# Reading the interface between a minibinder and a HIT domain-containing protein

Target, a HIT domain-containing protein: MSAPSSCLSCGQNAENPNRRPENWIASDDNWRVSHAIGAAVAGWLVLVPRRHVVTIADLTDDEAAALGTWQIRLSRALHAVTGCAKTYVAQFAELAGFEHVHFHVVPRADGLPHHFQGPRVFRLLGKPDQPAVTPAEVTRVSAALRSYLGGSDTSAAPSL

Starting design, an 85-residue minibinder: GELSPEEIMEEFRKFRKEQRKILEYLLKVAKEGGDEQAVKEFKATIKYFDKEMSKLEKSGDIKKIRALLEEARKKGYWIWFLLQM

Here is the predicted structure of the unmutated complex.
């Protein structure tokens, strides 16, 4: 069955990658990395399977194997680009139209107030009283992440 | 004590209003970013949300409404929205 026309992630997967580079920060045959819409945190990433899948139980073995590597690559990239002290990873995907599996990968800044830490970090997504980062800032951080991820080599990368 | 049916309906209206504000904001952000695909999907989500919430409100099905509010309370209203995303 073809991907439904009402799925944000499927629509993004079908777009020319050059049209919205922030939706194609990185990808492989199985996964795509985009910047979250409505996030008050620059570098709030969403890791999305290329195939329309609505539960992680239905991921293929190849998709599952790549998922572990992607989480680490994105955490390292966020540390390097944003200077975050930690990354959070979470998956829910229950809203109609947004049921396509996606993993939030969120940089937790050193000094983030406690009332935004842990699951409370979602107070910084889609909330009018915590304004989303500007399109210009999204473009800038996405470009930096793209450069890091495209040039990364774990055997040659600086360690710390 | 337990909320009366009237109190349940008032809480539901507050819940609807709060969730609608979040969806409207996401639509606004997508428009400002020129993201035509996201605009399409947020408009569709708003239309679906409005339809389903209106249908539920008009039904007066207190059992269903109480169940929805109970789940939202357990997860926190701000987390509930995200668990739907």
């Amino acid at each position: 069955m073809s991907a439904p026309s009402s799925c944000l992630s499927c629509g993004q997967n079908a777009e020319n990658p050059n049209r919205r580079p922030e939706n194609w920060i990185a990808s492989d045959d199985n996964w795509r990395v985009s910047h979250a819409i409505g996030a008050a945190v620059a570098g709030w990433l969403v890791l999305v399977p290329r195939r329309h899948v609505v539960t992680i139980a239905d991921l293929t073995d190849d998709e599952a194997a790549a998922l572990g590597t992607w989480q680490i690559r994105l955490s390292r990239a966020l540390h390097a680009v944003t200077g975050c002290a930690k990354t959070y990873v979470a998956q829910f995907a229950e809203l109609a139209g947004f049921e396509h599996v996606h993993f939030h990968v969120v940089p937790r800044a050193d000094g983030l107030p406690h009332h935004f830490q842990g699951p409370r970090v979602f107070r910084l997504l889609g909330k009018p009283d915590q304004p989303a980062v500007t399109p210009a800032e999204v473009t800038r951080v996405s470009a930096a992440l793209r450069s890091y991820l495209g040039g990364s080599d774990t055997s040659a990368a600086p360690s710390l | 004590g337990e909320l009366s049916p009237e109190e349940i309906m008032e809480e539901f209206r507050k819940f609807r209003k709060e969730q609608r504000k979040i969806l409207e904001y996401l639509l606004k952000v997508a428009k400002e970013g020129g993201d035509e695909q996201a605009v399409k999907e947020f408009k569709a989500t708003i239309k679906y949300f409005d339809k389903e919430m209106s249908k539920l409100e008009k039904s007066g099905d207190i059992k269903k409404i109480r169940a929805l509010l109970e789940e939202a309370r357990k997860k926190g209203y701000w987390i509930w929205f995200l668990l739907q995303m």

The site is made mostly of loops, with some helical segments. It includes the target's nonpolar L8, I37, L95, F98 and F122, its polar R20, E22 and N23, and its loop from L125 to A132. The binder meets them with helices 1, 2 and 4 and the adjoining loops.

All structures and binding outcomes here are computer predictions, not measurements. Each trial is compared with the baseline, the best design up to that point. Residues belong to the binder unless identified as the target's.

## Y25F and L26H

Is the variant with Y25F and L26H predicted to bind more strongly or more weakly than the starting design? More weakly, so the baseline stays.

In helix 1, Y25 lies against target G126, K127 and P128 and hydrogen-bonds to the backbone of target A132, while L26 touches target G126. Phenylalanine lacks the hydroxyl for that bond, and histidine is more polar than leucine. Either could matter, but the variant cannot be placed reliably on the target.

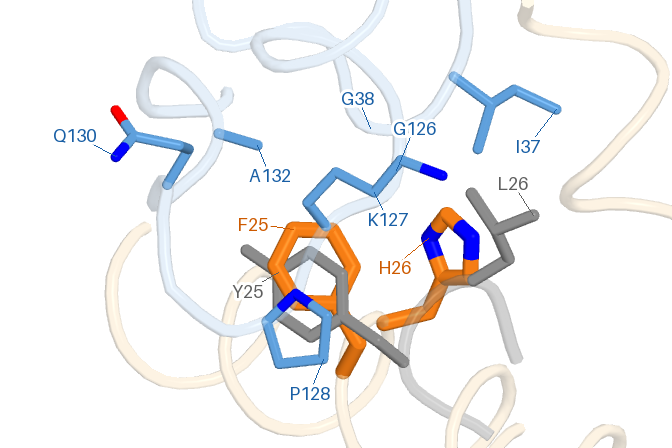
Y25F and L26H near target G126, K127, P128 and A132, with old side chains in gray, new ones in orange and target residues in blue. Only one of the repeated predictions is pictured each time, with dashes for its possible hydrogen bonds; a bond that most other predictions lack is treated as absent in the text.

## D35Q

Should D35Q be avoided? No, it boosts predicted binding and joins the baseline.

D35, in the loop after helix 1, forms a salt bridge with target R20 but sits near the like charge of target E15. Q35 instead hydrogen-bonds to target E22 and N23 and rests against target I37. A neutral amide may suit this partly acidic patch better, although contacts along helix 2 change as well.

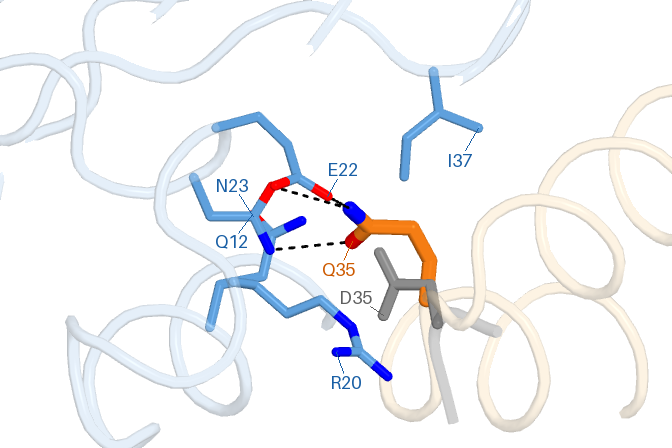
D35Q among target R20, E22, N23 and I37.

## G33M

Is G33M good or bad for predicted binding? Bad, and glycine stays.

At the end of helix 1, G33 only grazes the target. Methionine reaches target V138, but helix 2 loses packing against target P4, S6 and F98. Those losses may outweigh the local gain.

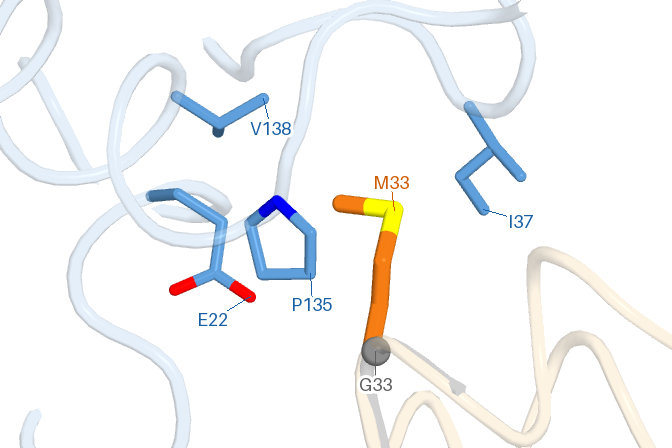
G33M beside target E22, I37, P135 and V138.

## E41V and L82P

Do E41V and L82P together give a stronger or a weaker binder than the baseline? A stronger one, by prediction, and both are carried forward.

E41 in helix 2 hydrogen-bonds to target S6 and lies against target L8 and F98. Valine gives up the bond but keeps both nonpolar partners, plausibly a better match than a carboxylate. In helix 4, L82 contacts target F122, whereas proline only brushes target L125 and K127. Neither mutation can be credited alone.

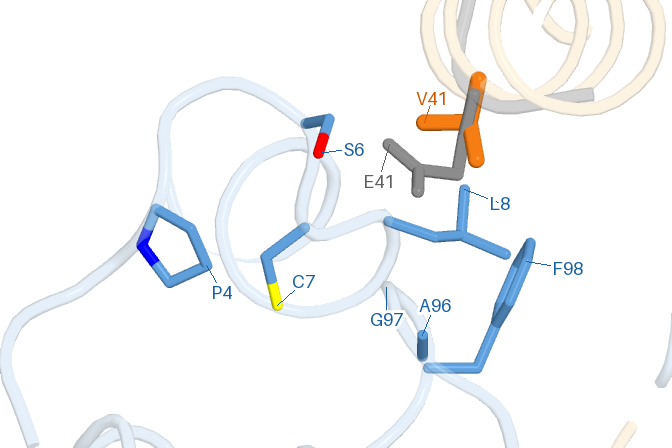
E41V with target S6, L8 and F98.

## V41N

Is V41N a mutation to avoid? Yes, modelled binding drops, so valine remains.

Asparagine trades valine's packing against target L8 and F98 for a hydrogen bond to the backbone of target S6. The binder also shifts, gaining salt bridges elsewhere but bringing E36 near the like charge of target E15. The result suggests that nonpolar packing is worth more at position 41 than a hydrogen bond.

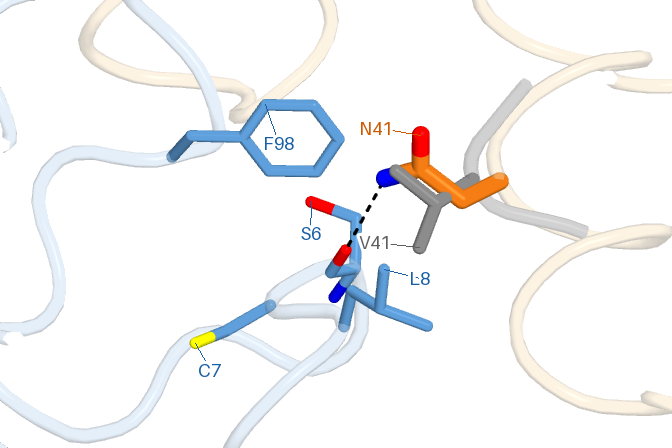
V41N near target S6, C7, L8 and F98.

## Y25L and L83I

Are Y25L and L83I together good or bad for binding? The prediction is bad, and neither is kept.

Leucine at 25 retains only target P128, losing the rest of tyrosine's packing and its bond to target A132. In helix 4, position 83 switches from target F122 to target F98, and the binder settles differently. A poorer hold on the target loop is a plausible cause, but the two mutations are not separated.

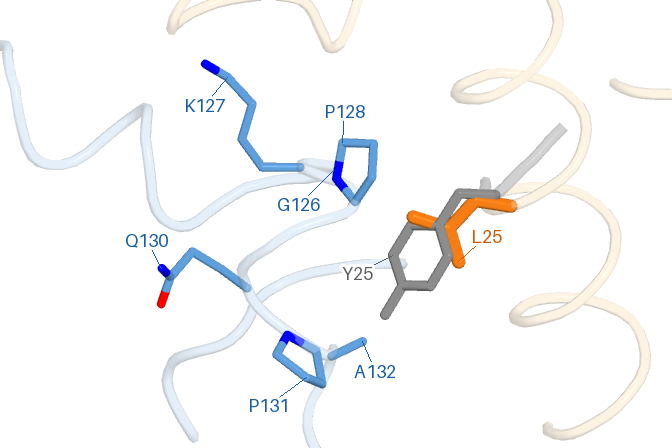
Y25L beside target G126, K127, P128 and A132.

## K21W and Q84E

Which better describes the variant with K21W and Q84E, stronger or weaker than the baseline? It is predicted to be far weaker and is set aside.

K21 in helix 1 scarcely reaches target P128, and Q84 in helix 4 lies loosely by target A93, E94, L95 and H102. The variant has no dependable modelled position. Tryptophan's bulk or a new negative charge near target E94 could be responsible, but the contacts cannot settle it.

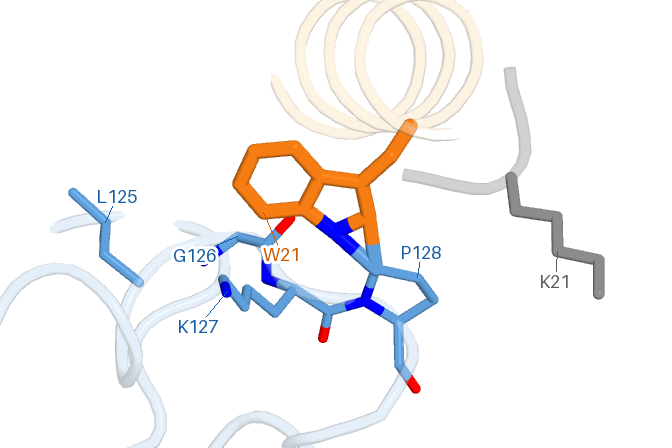
K21W near target L125, G126, K127 and P128.

## Q35R and E36Q

Should the pair Q35R and E36Q be avoided? Yes, computed binding falls sharply, and the baseline stands.

Arginine keeps glutamine's partners, target E22, N23 and I37, now forming a salt bridge with the glutamate, and adds a hydrogen bond to the backbone of target H35. At the start of helix 2, E36Q removes a salt bridge with target R19 and leaves only a glancing contact with target R20. That loss or arginine's bulk may be costly, though neither clearly explains so large a drop.

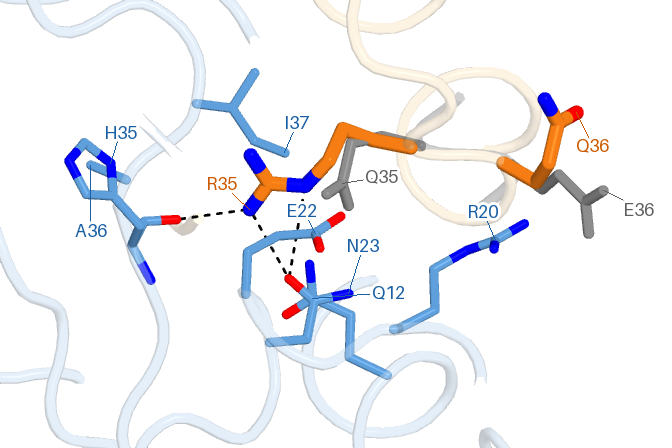
Q35R and E36Q among target R20, E22, N23, H35 and I37.

## P82M

Is P82M good or bad for binding? Neither, as the prediction is about the same, so proline stays.

Proline lies lightly against target L125 and K127, while methionine packs against target L95. The different partner brings no evident advantage, suggesting that this helix 4 position has some latitude.

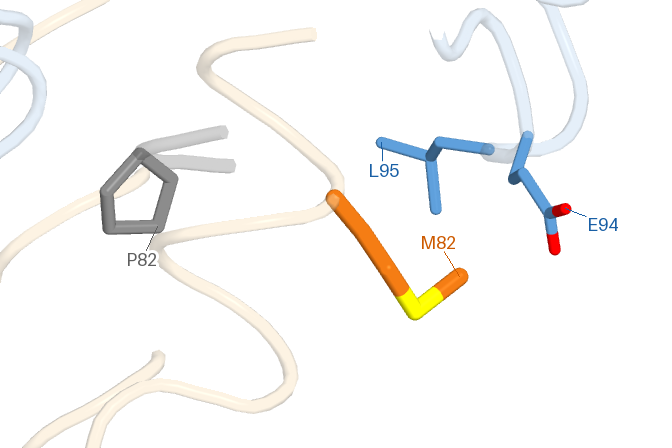
P82M near target E94 and L95, with the old binder laid onto the new pose.

## W78D

Does W78D make a stronger or a weaker binder than the baseline? A stronger one in the prediction, and it becomes the new baseline.

In the outgoing baseline, W78 in the loop before helix 4 merely skims target E94. Aspartate forms a salt bridge with target R123, and its backbone hydrogen-bonds to target K127. Neighboring I79 also gains contact with target F122. A small, complementary charge seems more useful here than a large ring with little to rest on.

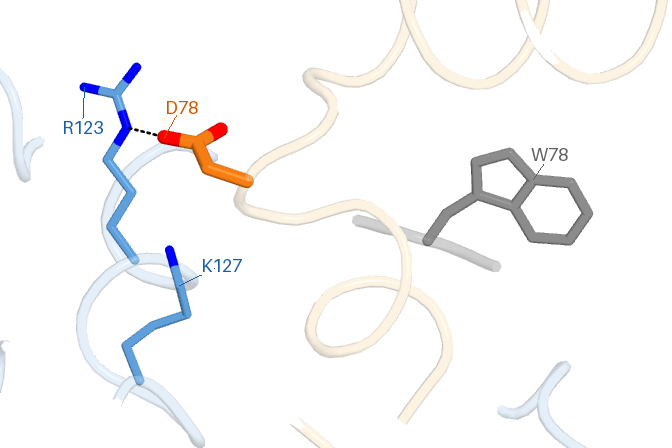
W78D with target R123 and K127, the old binder overlaid on the new pose.

## F81I

Should F81I be avoided? No, it greatly strengthens predicted binding and is kept.

Both side chains pack against target L95 from helix 4. The difference appears at the binder's last residue, M85, which gains contacts with target F98 and L125. The smaller isoleucine may let the end of the chain seat more closely, which would make the benefit indirect.

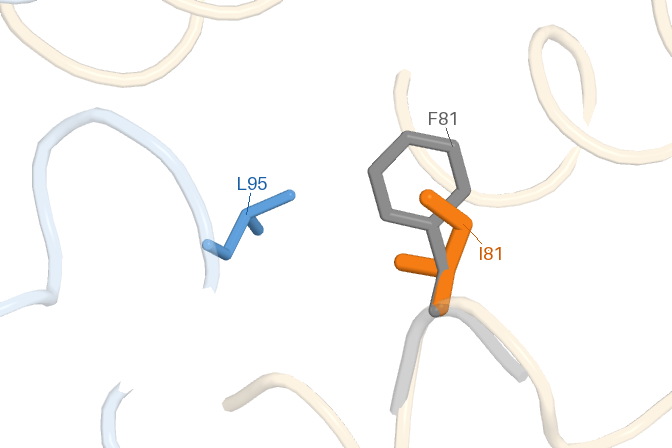
F81I against target L95.

## A38M

Is A38M good or bad for modelled binding? Bad, so alanine is retained.

A38 in helix 2 makes only faint contact with target L8 and I37. Methionine packs against both and against target F98. These added contacts do not explain the decline, though a long side chain may crowd a space that suits a small one.

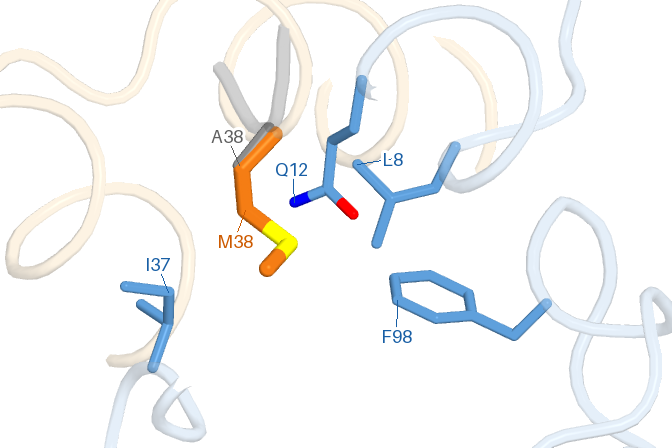
A38M among target L8, Q12, I37 and F98.

## L26M

Is the L26M variant stronger or weaker than the baseline? Neither; it is expected to bind equivalently, and leucine stays.

Methionine preserves leucine's contact with target G126 and extends to target I37 and G38. Meanwhile M85 loses contact with target F98, so gain and loss may cancel.

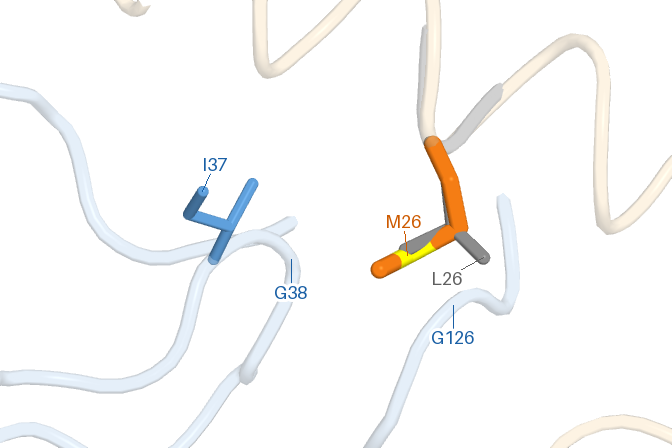
L26M beside target I37, G38 and G126.

## G33Y

Does G33Y need to be avoided? Not necessarily; it is predicted to be neutral, and the baseline is unchanged.

Where glycine hardly meets the target, tyrosine lies against target I37, P135 and V138 and hydrogen-bonds to the backbone of target V133. Since the smaller methionine fares worse here, size alone cannot explain this position. Tyrosine's contacts may just repay the cost of accommodating it.

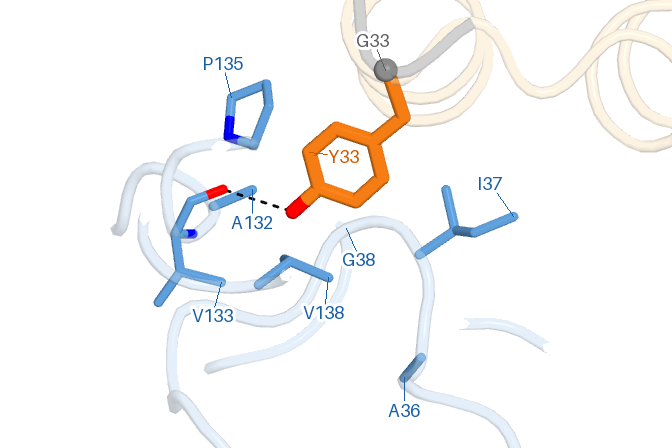
G33Y with target I37, V133, P135 and V138.

## K40I

Is K40I good or bad for computed binding? Neither good nor bad, and lysine remains.

Neither residue makes a lasting contact with the target from this helix 2 position, which probably explains why removing the charge matters so little.

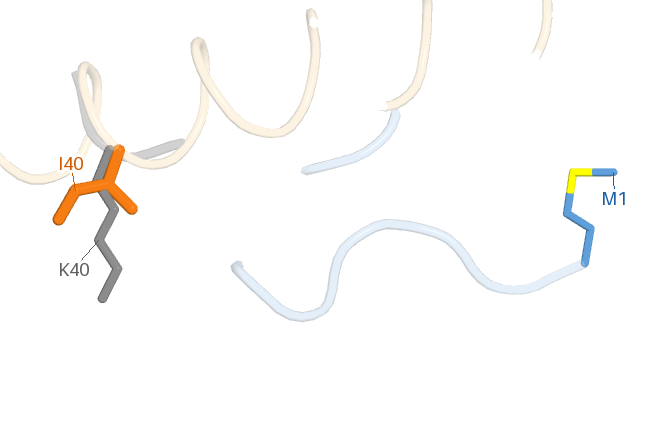
K40I shown with target M1.

## Q37Y

Which describes the Q37Y variant, a stronger binder or a weaker one? Neither; its predicted binding is much like the baseline's, so glutamine stays.

Q37 in helix 2 touches target G11 and E15, while tyrosine touches target G11 and L8. This looks like an even exchange of partners.

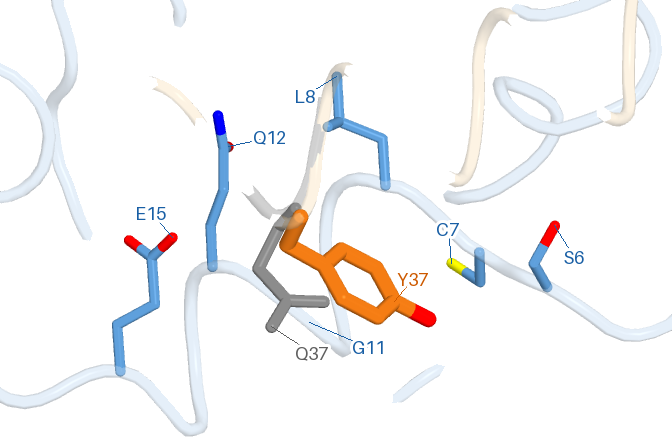
Q37Y near target L8, G11 and E15.

## Q84A

Should Q84A be avoided? Not necessarily; modelled binding is about the same, and the baseline keeps glutamine.

In this baseline, Q84 packs against target E94 and L95 and forms backbone-to-backbone hydrogen bonds with them. Alanine preserves all of this, which suggests that the main chain does most of the work here.

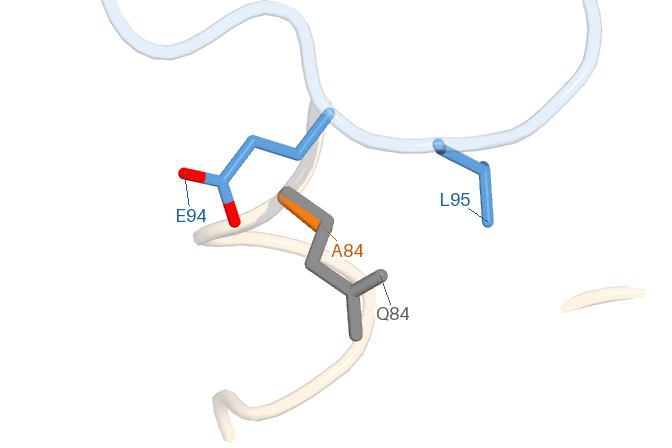
Q84A beside target E94 and L95.

## The resulting design

The best design overall carries D35Q, E41V, W78D, F81I and L82P. It is predicted to bind far better than the starting design, and its interface is modelled with confidence.

Final sequence: GELSPEEIMEEFRKFRKEQRKILEYLLKVAKEGGQEQAVKVFKATIKYFDKEMSKLEKSGDIKKIRALLEEARKKGYDIWIPLQM

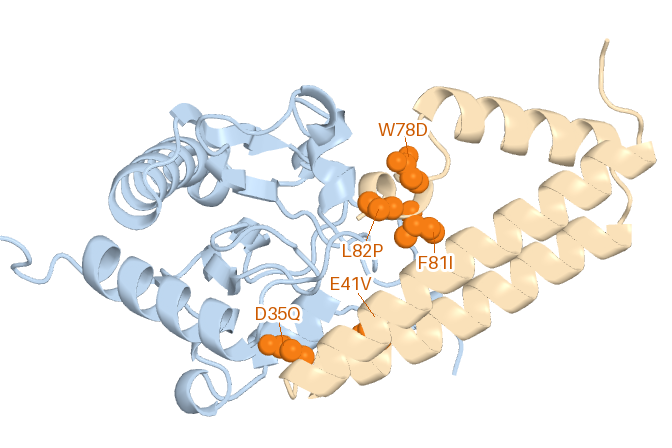
The final complex, with the target in pale blue, the binder in pale orange and the side chains that differ from the start as orange spheres.

## What this target wants from a binder

The predictions favor a nonpolar center built from modestly sized side chains. V41 meets target L8 and F98, with F42 and T45 packing nearby, and I81 meets target L95. Beyond it, P82 and L83 cover target F122, while M85 contacts target L95, F98 and L125. The backbone at positions 84 and 85 adds hydrogen bonds to target E94, L95, H102 and H104.

Around that center, they favor matched polar groups: a neutral amide at 35 for target E22 and N23, and an acid at 78 for target R123. Y25, which spans the target loop from G126 to A132, also appears worth keeping, although it is only ever changed alongside another residue.

The predictions argue against asparagine at 41, methionine at 33 or 38, and a return to large rings at 78 or 81. The pairs K21W with Q84E and Q35R with E36Q are especially unfavorable. Extra contacts at 26 or 33 bring no predicted gain, so suitable size and chemistry appear to matter more than simply touching more of the target.